Engineer: The target is cytochrome c from Planctomycetota, possibly a single domain of it, with this sequence: MKFRMHLLSYAALSVVLSLVSGATAAEPKPVEEDMHEFMEYVFQPTYKRLKPAMASQPKDNGVWKEIKSTSLIMAEGGNLLLIRAPEKDVSAWNEYSVAVRDLGGDLYRAAQKKDYAAATTHYKAMLTKCNSCHDKFAHGEHQLSP

The starting minibinder is: QGNSQLSVMNEMAYGGKLEHFIEFSEQAIKEAKEAKTKEDKERLLRLYTKTFKRAYKKVPEEDKKKMLEEYEKTKKELEKLIKES

Folding the sequences together gives this model.
Amino acid sequence: MKFRMHLLSYAALSVVLSLVSGATAAEPKPVEEDMHEFMEYVFQPTYKRLKPAMASQPKDNGVWKEIKSTSLIMAEGGNLLLIRAPEKDVSAWNEYSVAVRDLGGDLYRAAQKKDYAAATTHYKAMLTKCNSCHDKFAHGEHQLSP
Amino acid sequence: QGNSQLSVMNEMAYGGKLEHFIEFSEQAIKEAKEAKTKEDKERLLRLYTKTFKRAYKKVPEEDKKKMLEEYEKTKKELEKLIKES
């Protein structure tokens, strides 16, 4: 009786080990590895839409939709920056990336409520984090103003 | 793939300062030596060449010759590393 149970235990362990190796295909991978191109196609056109939409109290739901669209792209762009961390200063890179994600998310939620005062606060704070990252990693190039 | 130090440094290098381009050139060689495949080395060479073209448009006149010399030297070494792959 004891010897038969030992053989079943070895077979079960082999099956478990075989199943572990199949999960890696879901990891996010950058489509564009060139940081300059990534900024140029994801963040730059989004900022060019967001800035005029934030310039004054939104007049209608179309302007609020523009703010929601662009702020969501900015926030999720922060997540996309996390998978693009350089080998040096990774901690600072991750802190800036998370700050952009979270402040962009706060801007998005303020826009859902049509709260222009809160949206303006989060918009300015998010741009400050964009600029801090550019100061650290891009010699202060690409400064963004409200 | 996707977290290359070189890809982040290209924003620093293309600003037209010679010393930043030299640092970028040194990083390109380092990453090419560490790259596991010929394809990855070829991708690094393409990024390096693109970044040089942007940097060269901005470089002050007094530094153009030195930047071009750095580019030609580094390009040659990258091509050698690709050939050896």
């Amino acid at each position: 009786m004891k010897f038969r149970m030992h053989l079943l235990s070895y077979a079960a362990l082999s099956v478990v080990l075989s199943l572990v190796s199949g999960a890696t295909a879901a990891e996010p991978k950058p489509v564009e590895e060139d940081m300059h191109e990534f900024m140029e196609y994801v963040f730059q056109p989004t900022y060019k839409r967001l800035k005029p939409a934030m310039a004054s109290q939104p007049k209608d739901n179309g302007v609020w939709k523009e703010i929601k669209s662009t702020s969501l792209i900015m926030a999720e762009g922060g997540n996309l920056l996390l998978i693009r961390a350089p080998e040096k200063d990774v901690s600072a890179w991750n802190e800036y990336s998370v700050a952009v994600r979270d402040l962009g998310g706060d801007l998005y939620r303020a826009a859902q409520k049509k709260d222009y005062a809160a949206a303006t606060t989060h918009y300015k704070a998010m741009l400050t984090k964009c600029n801090s990252c550019h100061d650290k990693f891009a010699h202060g190039e690409h400064q963004l103003s409200p | 793939q996707g977290n290359s130090q070189l890809s982040v440094m290209n924003e620093m290098a293309y600003g037209g300062k010679l010393e930043h381009f030299i640092e970028f050139s040194e990083q390109a060689i380092k990453e090419a030596k560490e790259a596991k495949t010929k394809e990855d080395k070829e991708r690094l060479l393409r990024l390096y060449t693109k970044t040089f073209k942007r940097a060269y448009k901005k470089v002050p006149e007094e530094d153009k010759k030195k930047m071009l010399e750095e580019y030609e030297k580094t390009k040659k070494e990258l091509e050698k590393l690709i050939k050896e792959s």

Analyst: All structures and outcomes here come from a prediction model, not from measurement, and real binding may differ.

Engineer: The first trial is Ser4→Lys, in the binder's first helix. What does the serine touch?

Analyst: Nothing that can be assigned, because the model cannot reliably place the starting design on the target. The mutant ranks worse and is just as unsettled, so the start remains our reference, the best design so far.

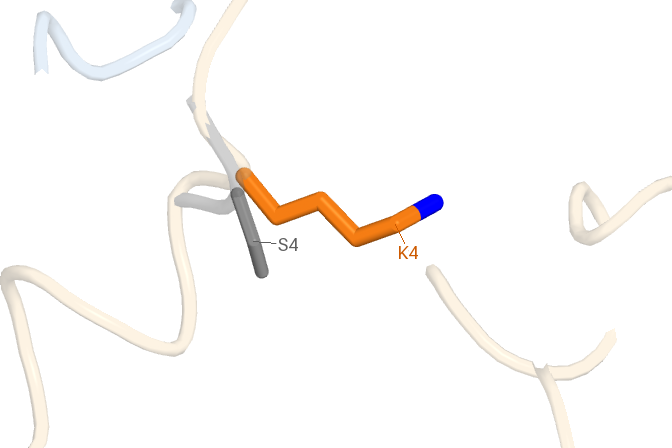
Binder Ser4→Lys, with the old side chain gray and the new one orange; target residues, blue in close-ups, are too distant to draw here. These views use one predicted model apiece and draw its polar contacts as dashes; the text follows the consensus of the predictions, so the two can differ.

Engineer: What about Glu11→Ala in the first helix, with Lys50→Leu in the third?

Analyst: Neither original residue has a known partner. Removing both charges gives a predicted loss, with no dependable placement to explain it.

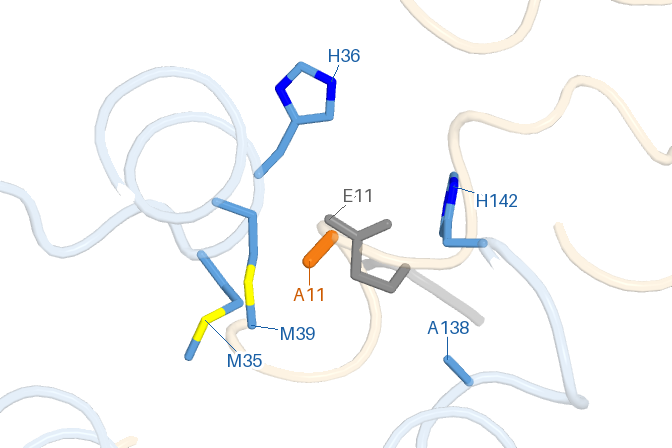
Binder Glu11→Ala with target Met35, His36, Met39, Ala138 and His142.

Engineer: And Tyr14→Leu, in the loop after the first helix, with Lys50→Arg?

Analyst: Their starting contacts are also unknown. The pair ranks worse, and the binder's position stays uncertain.

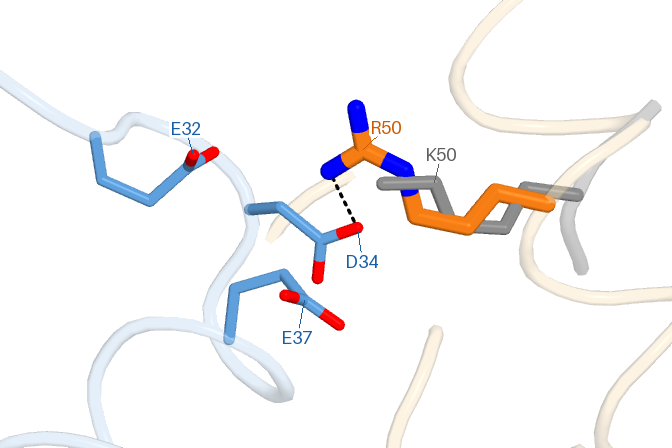
Binder Lys50→Arg with target Glu32, Asp34 and Glu37.

Engineer: Gln5→Leu puts a hydrophobic side chain in the first helix.

Analyst: The glutamine has no established contacts. This is a predicted loss, and the leucine brings no clear interface.

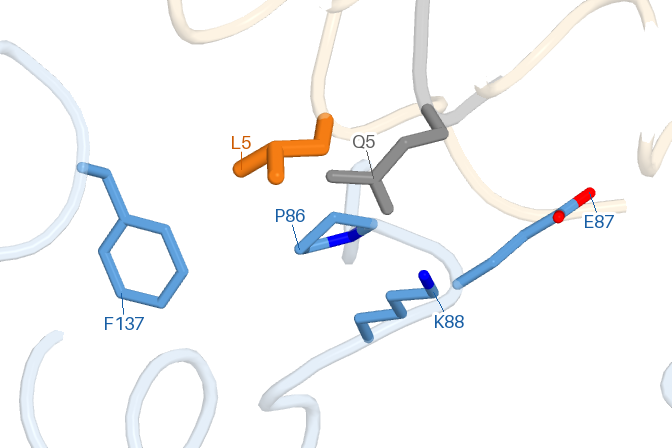
Binder Gln5→Leu with target Pro86, Glu87, Lys88 and Phe137.

Engineer: How does Asn10→Val, also in that helix, fare alongside Lys50→Arg?

Analyst: Neither has a defined partner beforehand. The design ranks worse and still lacks a trustworthy placement. Every variant at binder position 50 has come with another mutation, so its own effect is unknown.

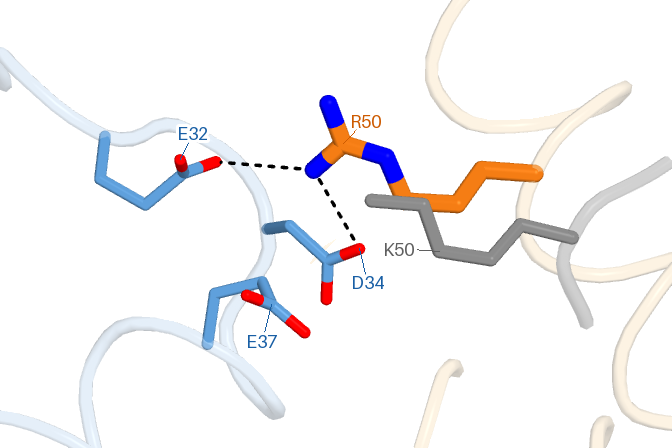
Binder Lys50→Arg beside target Glu32, Asp34 and Glu37.

Engineer: What does His20→Thr do in the second helix?

Analyst: The histidine's contacts are undefined. The ranking is about the same and the docking unresolved, so the start remains the reference.

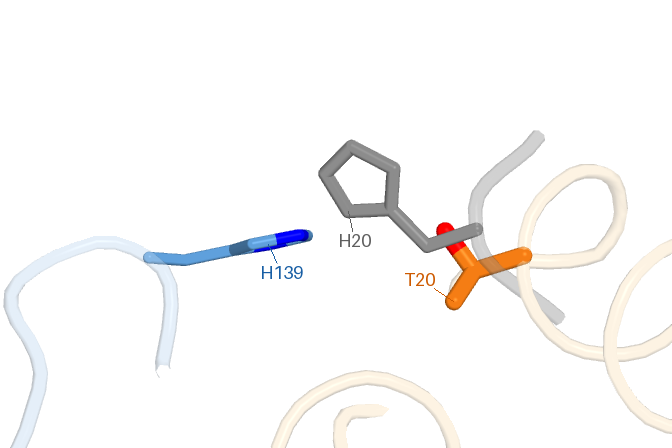
Binder His20→Thr with target His139.

Engineer: Now Asn3→Met near the N-terminus, Glu11→Met and His20→Tyr, none with known contacts beforehand.

Analyst: Together they rank better and become the reference, now with a defined interface. Binder Met3 lies against target Pro30, Glu33 and Arg84, with a backbone hydrogen bond to Ala85. Binder Met11 nestles among target Met35, Met39 and Ala138, while its backbone bonds to target His142. Binder Tyr20 rests on target His139. A flexible, nonpolar methionine plausibly suits that hydrophobic patch better than glutamate, but the credit belongs to the three mutations as a group.

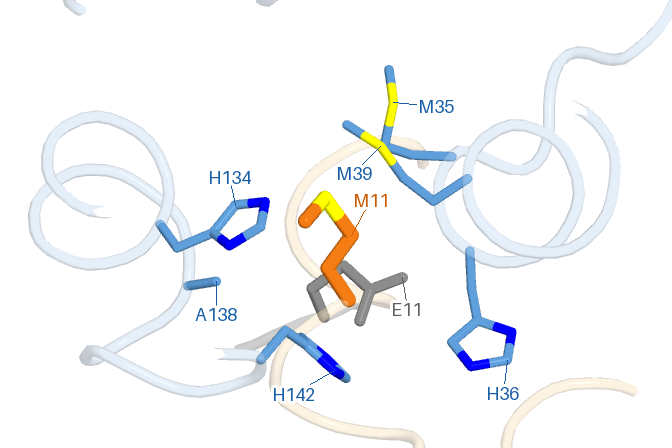
Binder Glu11→Met with target Met35, His36, Met39, His134, Ala138 and His142.

Engineer: Binder Tyr14 now hydrogen-bonds to target Asp34 and leans on target His36. What happens with Tyr14→Phe?

Analyst: The ranking is essentially unchanged, and tyrosine stays. Phenylalanine loses the hydrogen bond but meets target His36 and His142. Binder Arg54 trades its salt bridge with target Glu40 for one with Asp34, and also engages target His36. The hydroxyl seems dispensable, or the arginine's shift makes up for it.

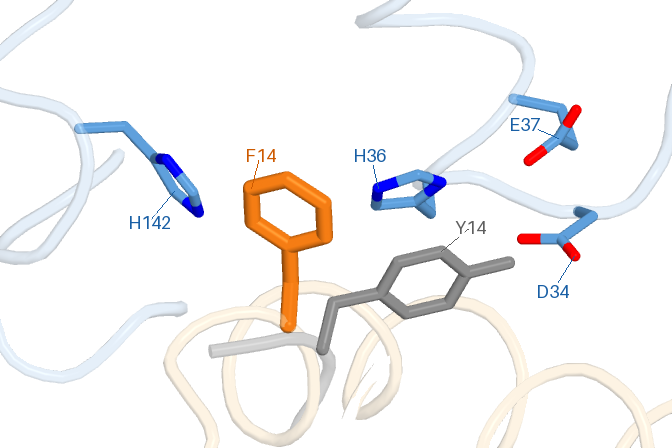
Binder Tyr14→Phe with target Asp34, His36, Glu37 and His142.

Engineer: Next is Asn10→Gln with Tyr20→His. The asparagine hydrogen-bonds to target Asp34 and the backbone of His36, and the tyrosine touches target His139.

Analyst: That is a predicted loss, and the binder no longer docks reliably. Glutamine may be too long for those bonds, or histidine may cover less of the target than tyrosine. This trial cannot separate the two.

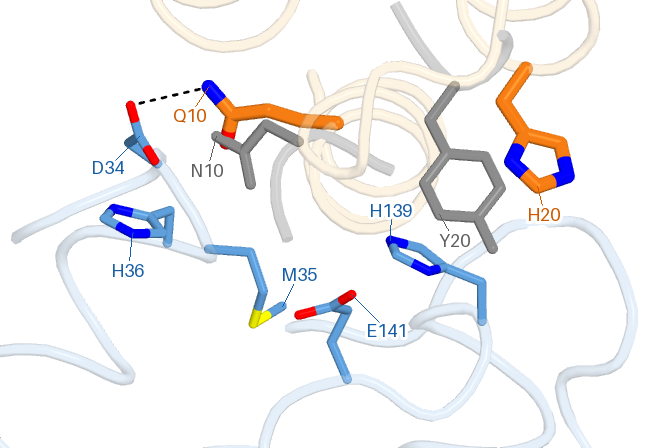
Binder Asn10→Gln and Tyr20→His with target Asp34, Met35, His36, His139 and Glu141.

Engineer: Binder Met12, in the first helix, sits against target Ala138 and His139. How does Met12→Asp compare?

Analyst: It ranks better and is carried forward. Aspartate keeps both contacts and adds hydrogen bonds to the side chain and backbone of target His139, which probably explains the gain. Binder Met11 also reaches target Phe137, and binder Tyr14 meets target His142 while losing its bond to Asp34. Binder Arg54 moves its salt bridge from target Glu40 to Asp34.

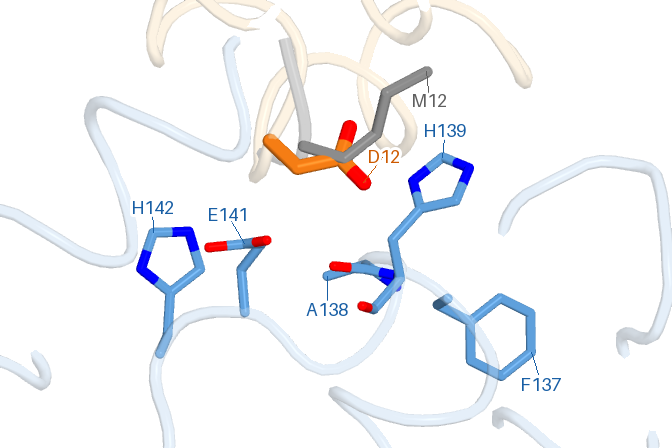
Binder Met12→Asp with target Phe137, Ala138, His139, Glu141 and His142.

Engineer: Then Ser4→Lys with Ser7→Tyr, both in the first helix. Ser4 has no consistent partner, and Ser7 grazes target Glu33 and Met35.

Analyst: The pair gives a predicted gain, and both join the reference. Binder Tyr7 lies along target Glu33 and Asp34 and makes a backbone-to-backbone hydrogen bond with target Met35. Binder Lys4 only brushes target Ala85, Pro86 and Glu87. Some contacts go, including binder Met11 with target Met39 and binder Arg43 with target Glu33. The ring's broad contact is a likely contributor, but the lysine may help too, since its earlier loss came in a design with no settled interface.

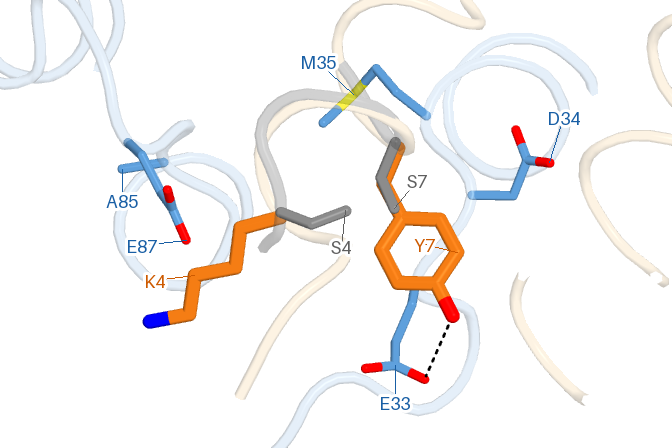
Binder Ser7→Tyr and Ser4→Lys with target Glu33, Asp34, Met35, Ala85 and Glu87.

Engineer: What if Asp12→Met restores the original residue? The aspartate touches target Ala138 and hydrogen-bonds to His139.

Analyst: It ranks far worse, and the model loses track of where the binder sits. The polar link to the histidine appears important. Methionine allowed a defined interface earlier, so the size of the loss seems to depend on the surrounding mutations.

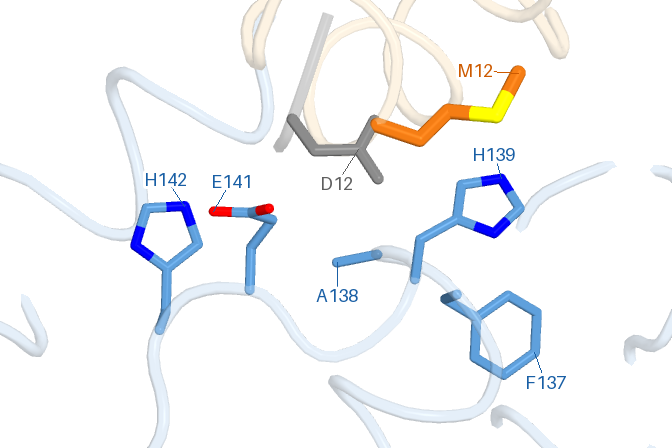
Binder Asp12→Met with target Phe137, Ala138, His139, Glu141 and His142.

Engineer: Consider Asn10→Leu, Tyr14→Trp and, in the third helix, Arg54→Phe. The asparagine bonds to target Asp34, the tyrosine rests on target His36, and the arginine forms a salt bridge with target Glu37.

Analyst: The predicted loss is large, with no reliable docking left. Hydrophobic side chains probably serve this acidic stretch poorly, and tryptophan may crowd it, but the blame cannot be divided.

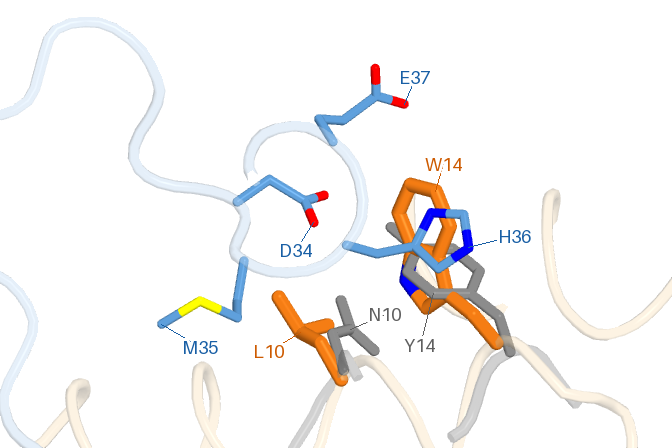
Binder Asn10→Leu and Tyr14→Trp with target Asp34, Met35, His36 and Glu37.

Engineer: And Arg54→Ala alone, replacing the salt-bridge partner of target Glu37?

Analyst: That ranks far worse. Alanine makes no lasting contact, and the effects spread. Binder Gln5 lets go of target Glu87 and Lys88, and binder Tyr7 of target Asp34, while binder Met3 and Lys4 pick up contacts with target Glu87. The long, positive side chain likely helps hold the whole binder in position.

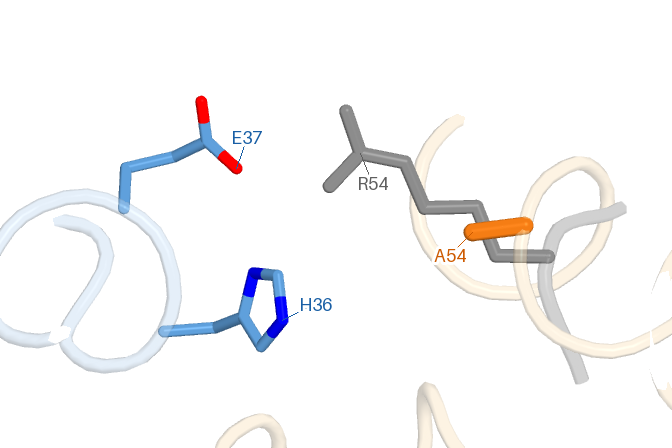
Binder Arg54→Ala with target His36 and Glu37.

Engineer: What about Tyr7→Met? The tyrosine covers target Glu33 and Asp34, with its backbone bonded to Met35.

Analyst: A large predicted loss follows, and the placement becomes uncertain. Methionine could in principle make the same backbone bond, so the broad ring or its hydroxyl is probably what is missed.

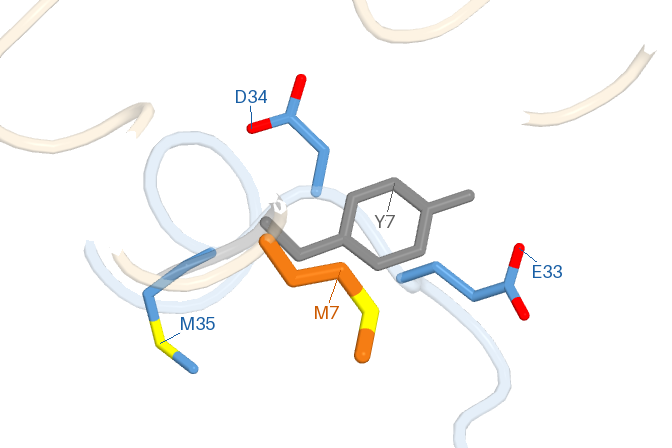
Binder Tyr7→Met with target Glu33, Asp34 and Met35.

Engineer: Binder Tyr20 now lies against target His139 and Glu141, hydrogen-bonding to the glutamate. How does Tyr20→Lys do?

Analyst: It ranks far worse and leaves no dependable interface. Lysine might have paired with the glutamate, but charge alone apparently cannot replace a ring that both covers the surface and donates a hydrogen bond.

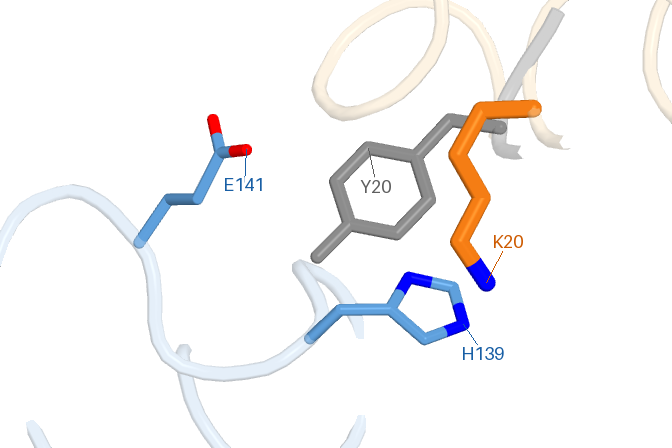
Binder Tyr20→Lys with target His139 and Glu141.

Engineer: In the third helix, binder Leu47 only skims target Asp34. What comes of Leu47→Phe?

Analyst: A predicted gain, making this the new reference. Phenylalanine makes fuller contact with target Asp34, while binder Asn10 gives up some of its own. The larger side chain probably closes a gap at the interface.

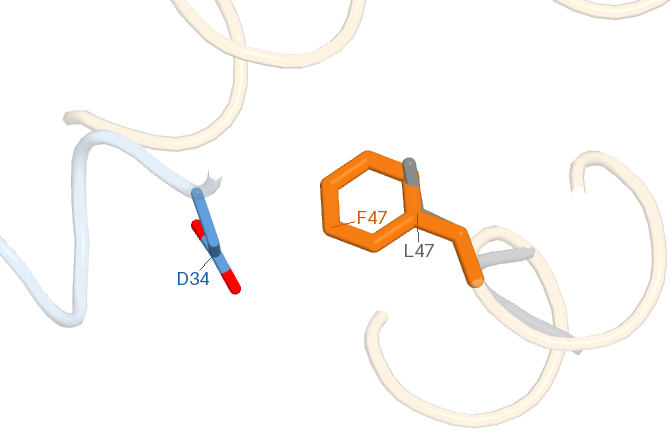
Binder Leu47→Phe with target Asp34.

Engineer: Val8→Tyr changes a first-helix residue that sits against target Pro86, Trp93 and Phe137.

Analyst: The design ranks far worse and can no longer be placed with confidence. Valine appears to fit a tight hydrophobic hollow with little room for a large ring or its hydroxyl.

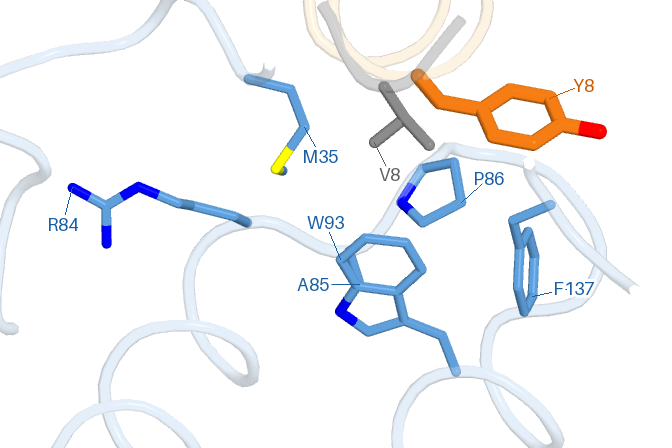
Binder Val8→Tyr with target Met35, Arg84, Ala85, Pro86, Trp93 and Phe137.

Engineer: And Tyr14→Leu with Glu31→Phe? The tyrosine contacts target His36, and the glutamate, in the second helix, is near the like charge of target Glu87.

Analyst: The result is a large predicted loss. Binder Leu14 just grazes target His139, and binder Phe31 finds no stable partner. The binder shifts, making new hydrogen bonds from its N-terminal end to target Ile83 and Glu87. Binder Tyr7 loses its backbone bond to target Met35, and binder Met11 leaves target Phe137. Losing the ring beside target His36 may outweigh any relief of repulsion, though either mutation could be responsible.

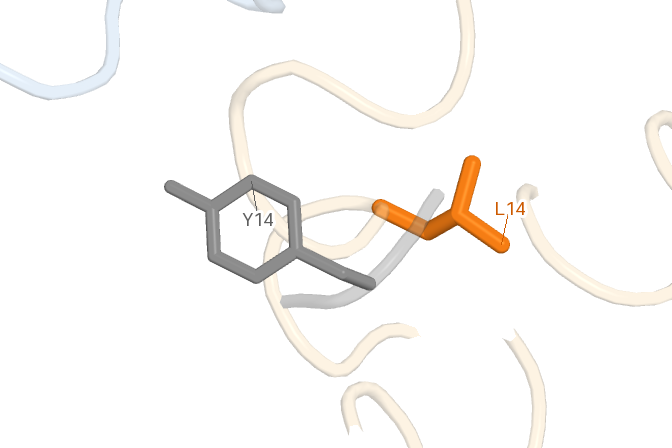
Binder Tyr14→Leu, with the old binder laid onto the new pose and no target residue near enough to draw.

Engineer: Which design is best overall?

Analyst: The one carrying Asn3→Met, Ser4→Lys, Ser7→Tyr, Glu11→Met, Met12→Asp, His20→Tyr and Leu47→Phe. It ranks far better than the start and has a confidently predicted interface.

Its sequence is: QGMKQLYVMNMDAYGGKLEYFIEFSEQAIKEAKEAKTKEDKERLLRFYTKTFKRAYKKVPEEDKKKMLEEYEKTKKELEKLIKES

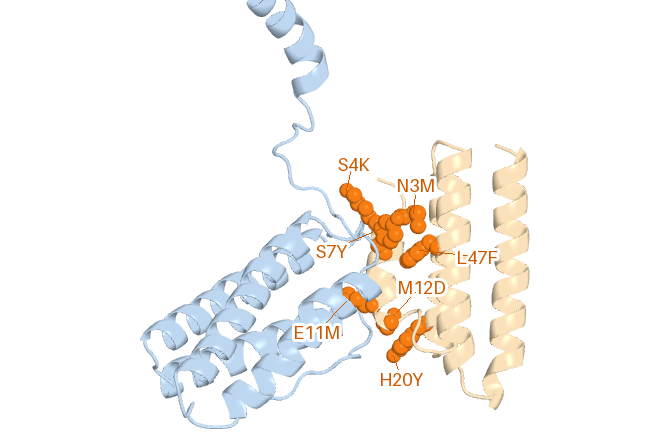
The final complex, with the target pale blue, the binder pale orange and side chains that differ from the start as orange spheres.

Engineer: So what does this target want from a binder?

Analyst: The predictions favor a first helix with nonpolar side chains facing target Met35, Pro86, Trp93, Phe137 and Ala138. That means a compact valine at binder position 8 and a methionine at 11, although the methionine's effect was never isolated. Nearby, binder Gln5 bonds to the backbone of target Glu87 and Lys88.

Around target His139 and Glu141, they favor side chains that both fit closely and hydrogen-bond: aspartate at binder position 12 and tyrosine at 20, with binder Lys17 and Glu23 adding polar contacts.

Along the acidic stretch from target Glu33 to Glu37, they favor rings backed by polar partners. The rings are binder Tyr7, Phe47 and either tyrosine or phenylalanine at 14. Binder Asn10 hydrogen-bonds to target Asp34, and binder Arg54 pairs with target Glu37.

They argue against a bulky ring at binder position 8, flexible chains replacing the tyrosines at 7 and 20, and nonpolar replacements for binder Asp12 or Arg54. Binder Glu31 and Glu34 still sit near target Glu87, and these trials do not show whether easing that repulsion alone would help.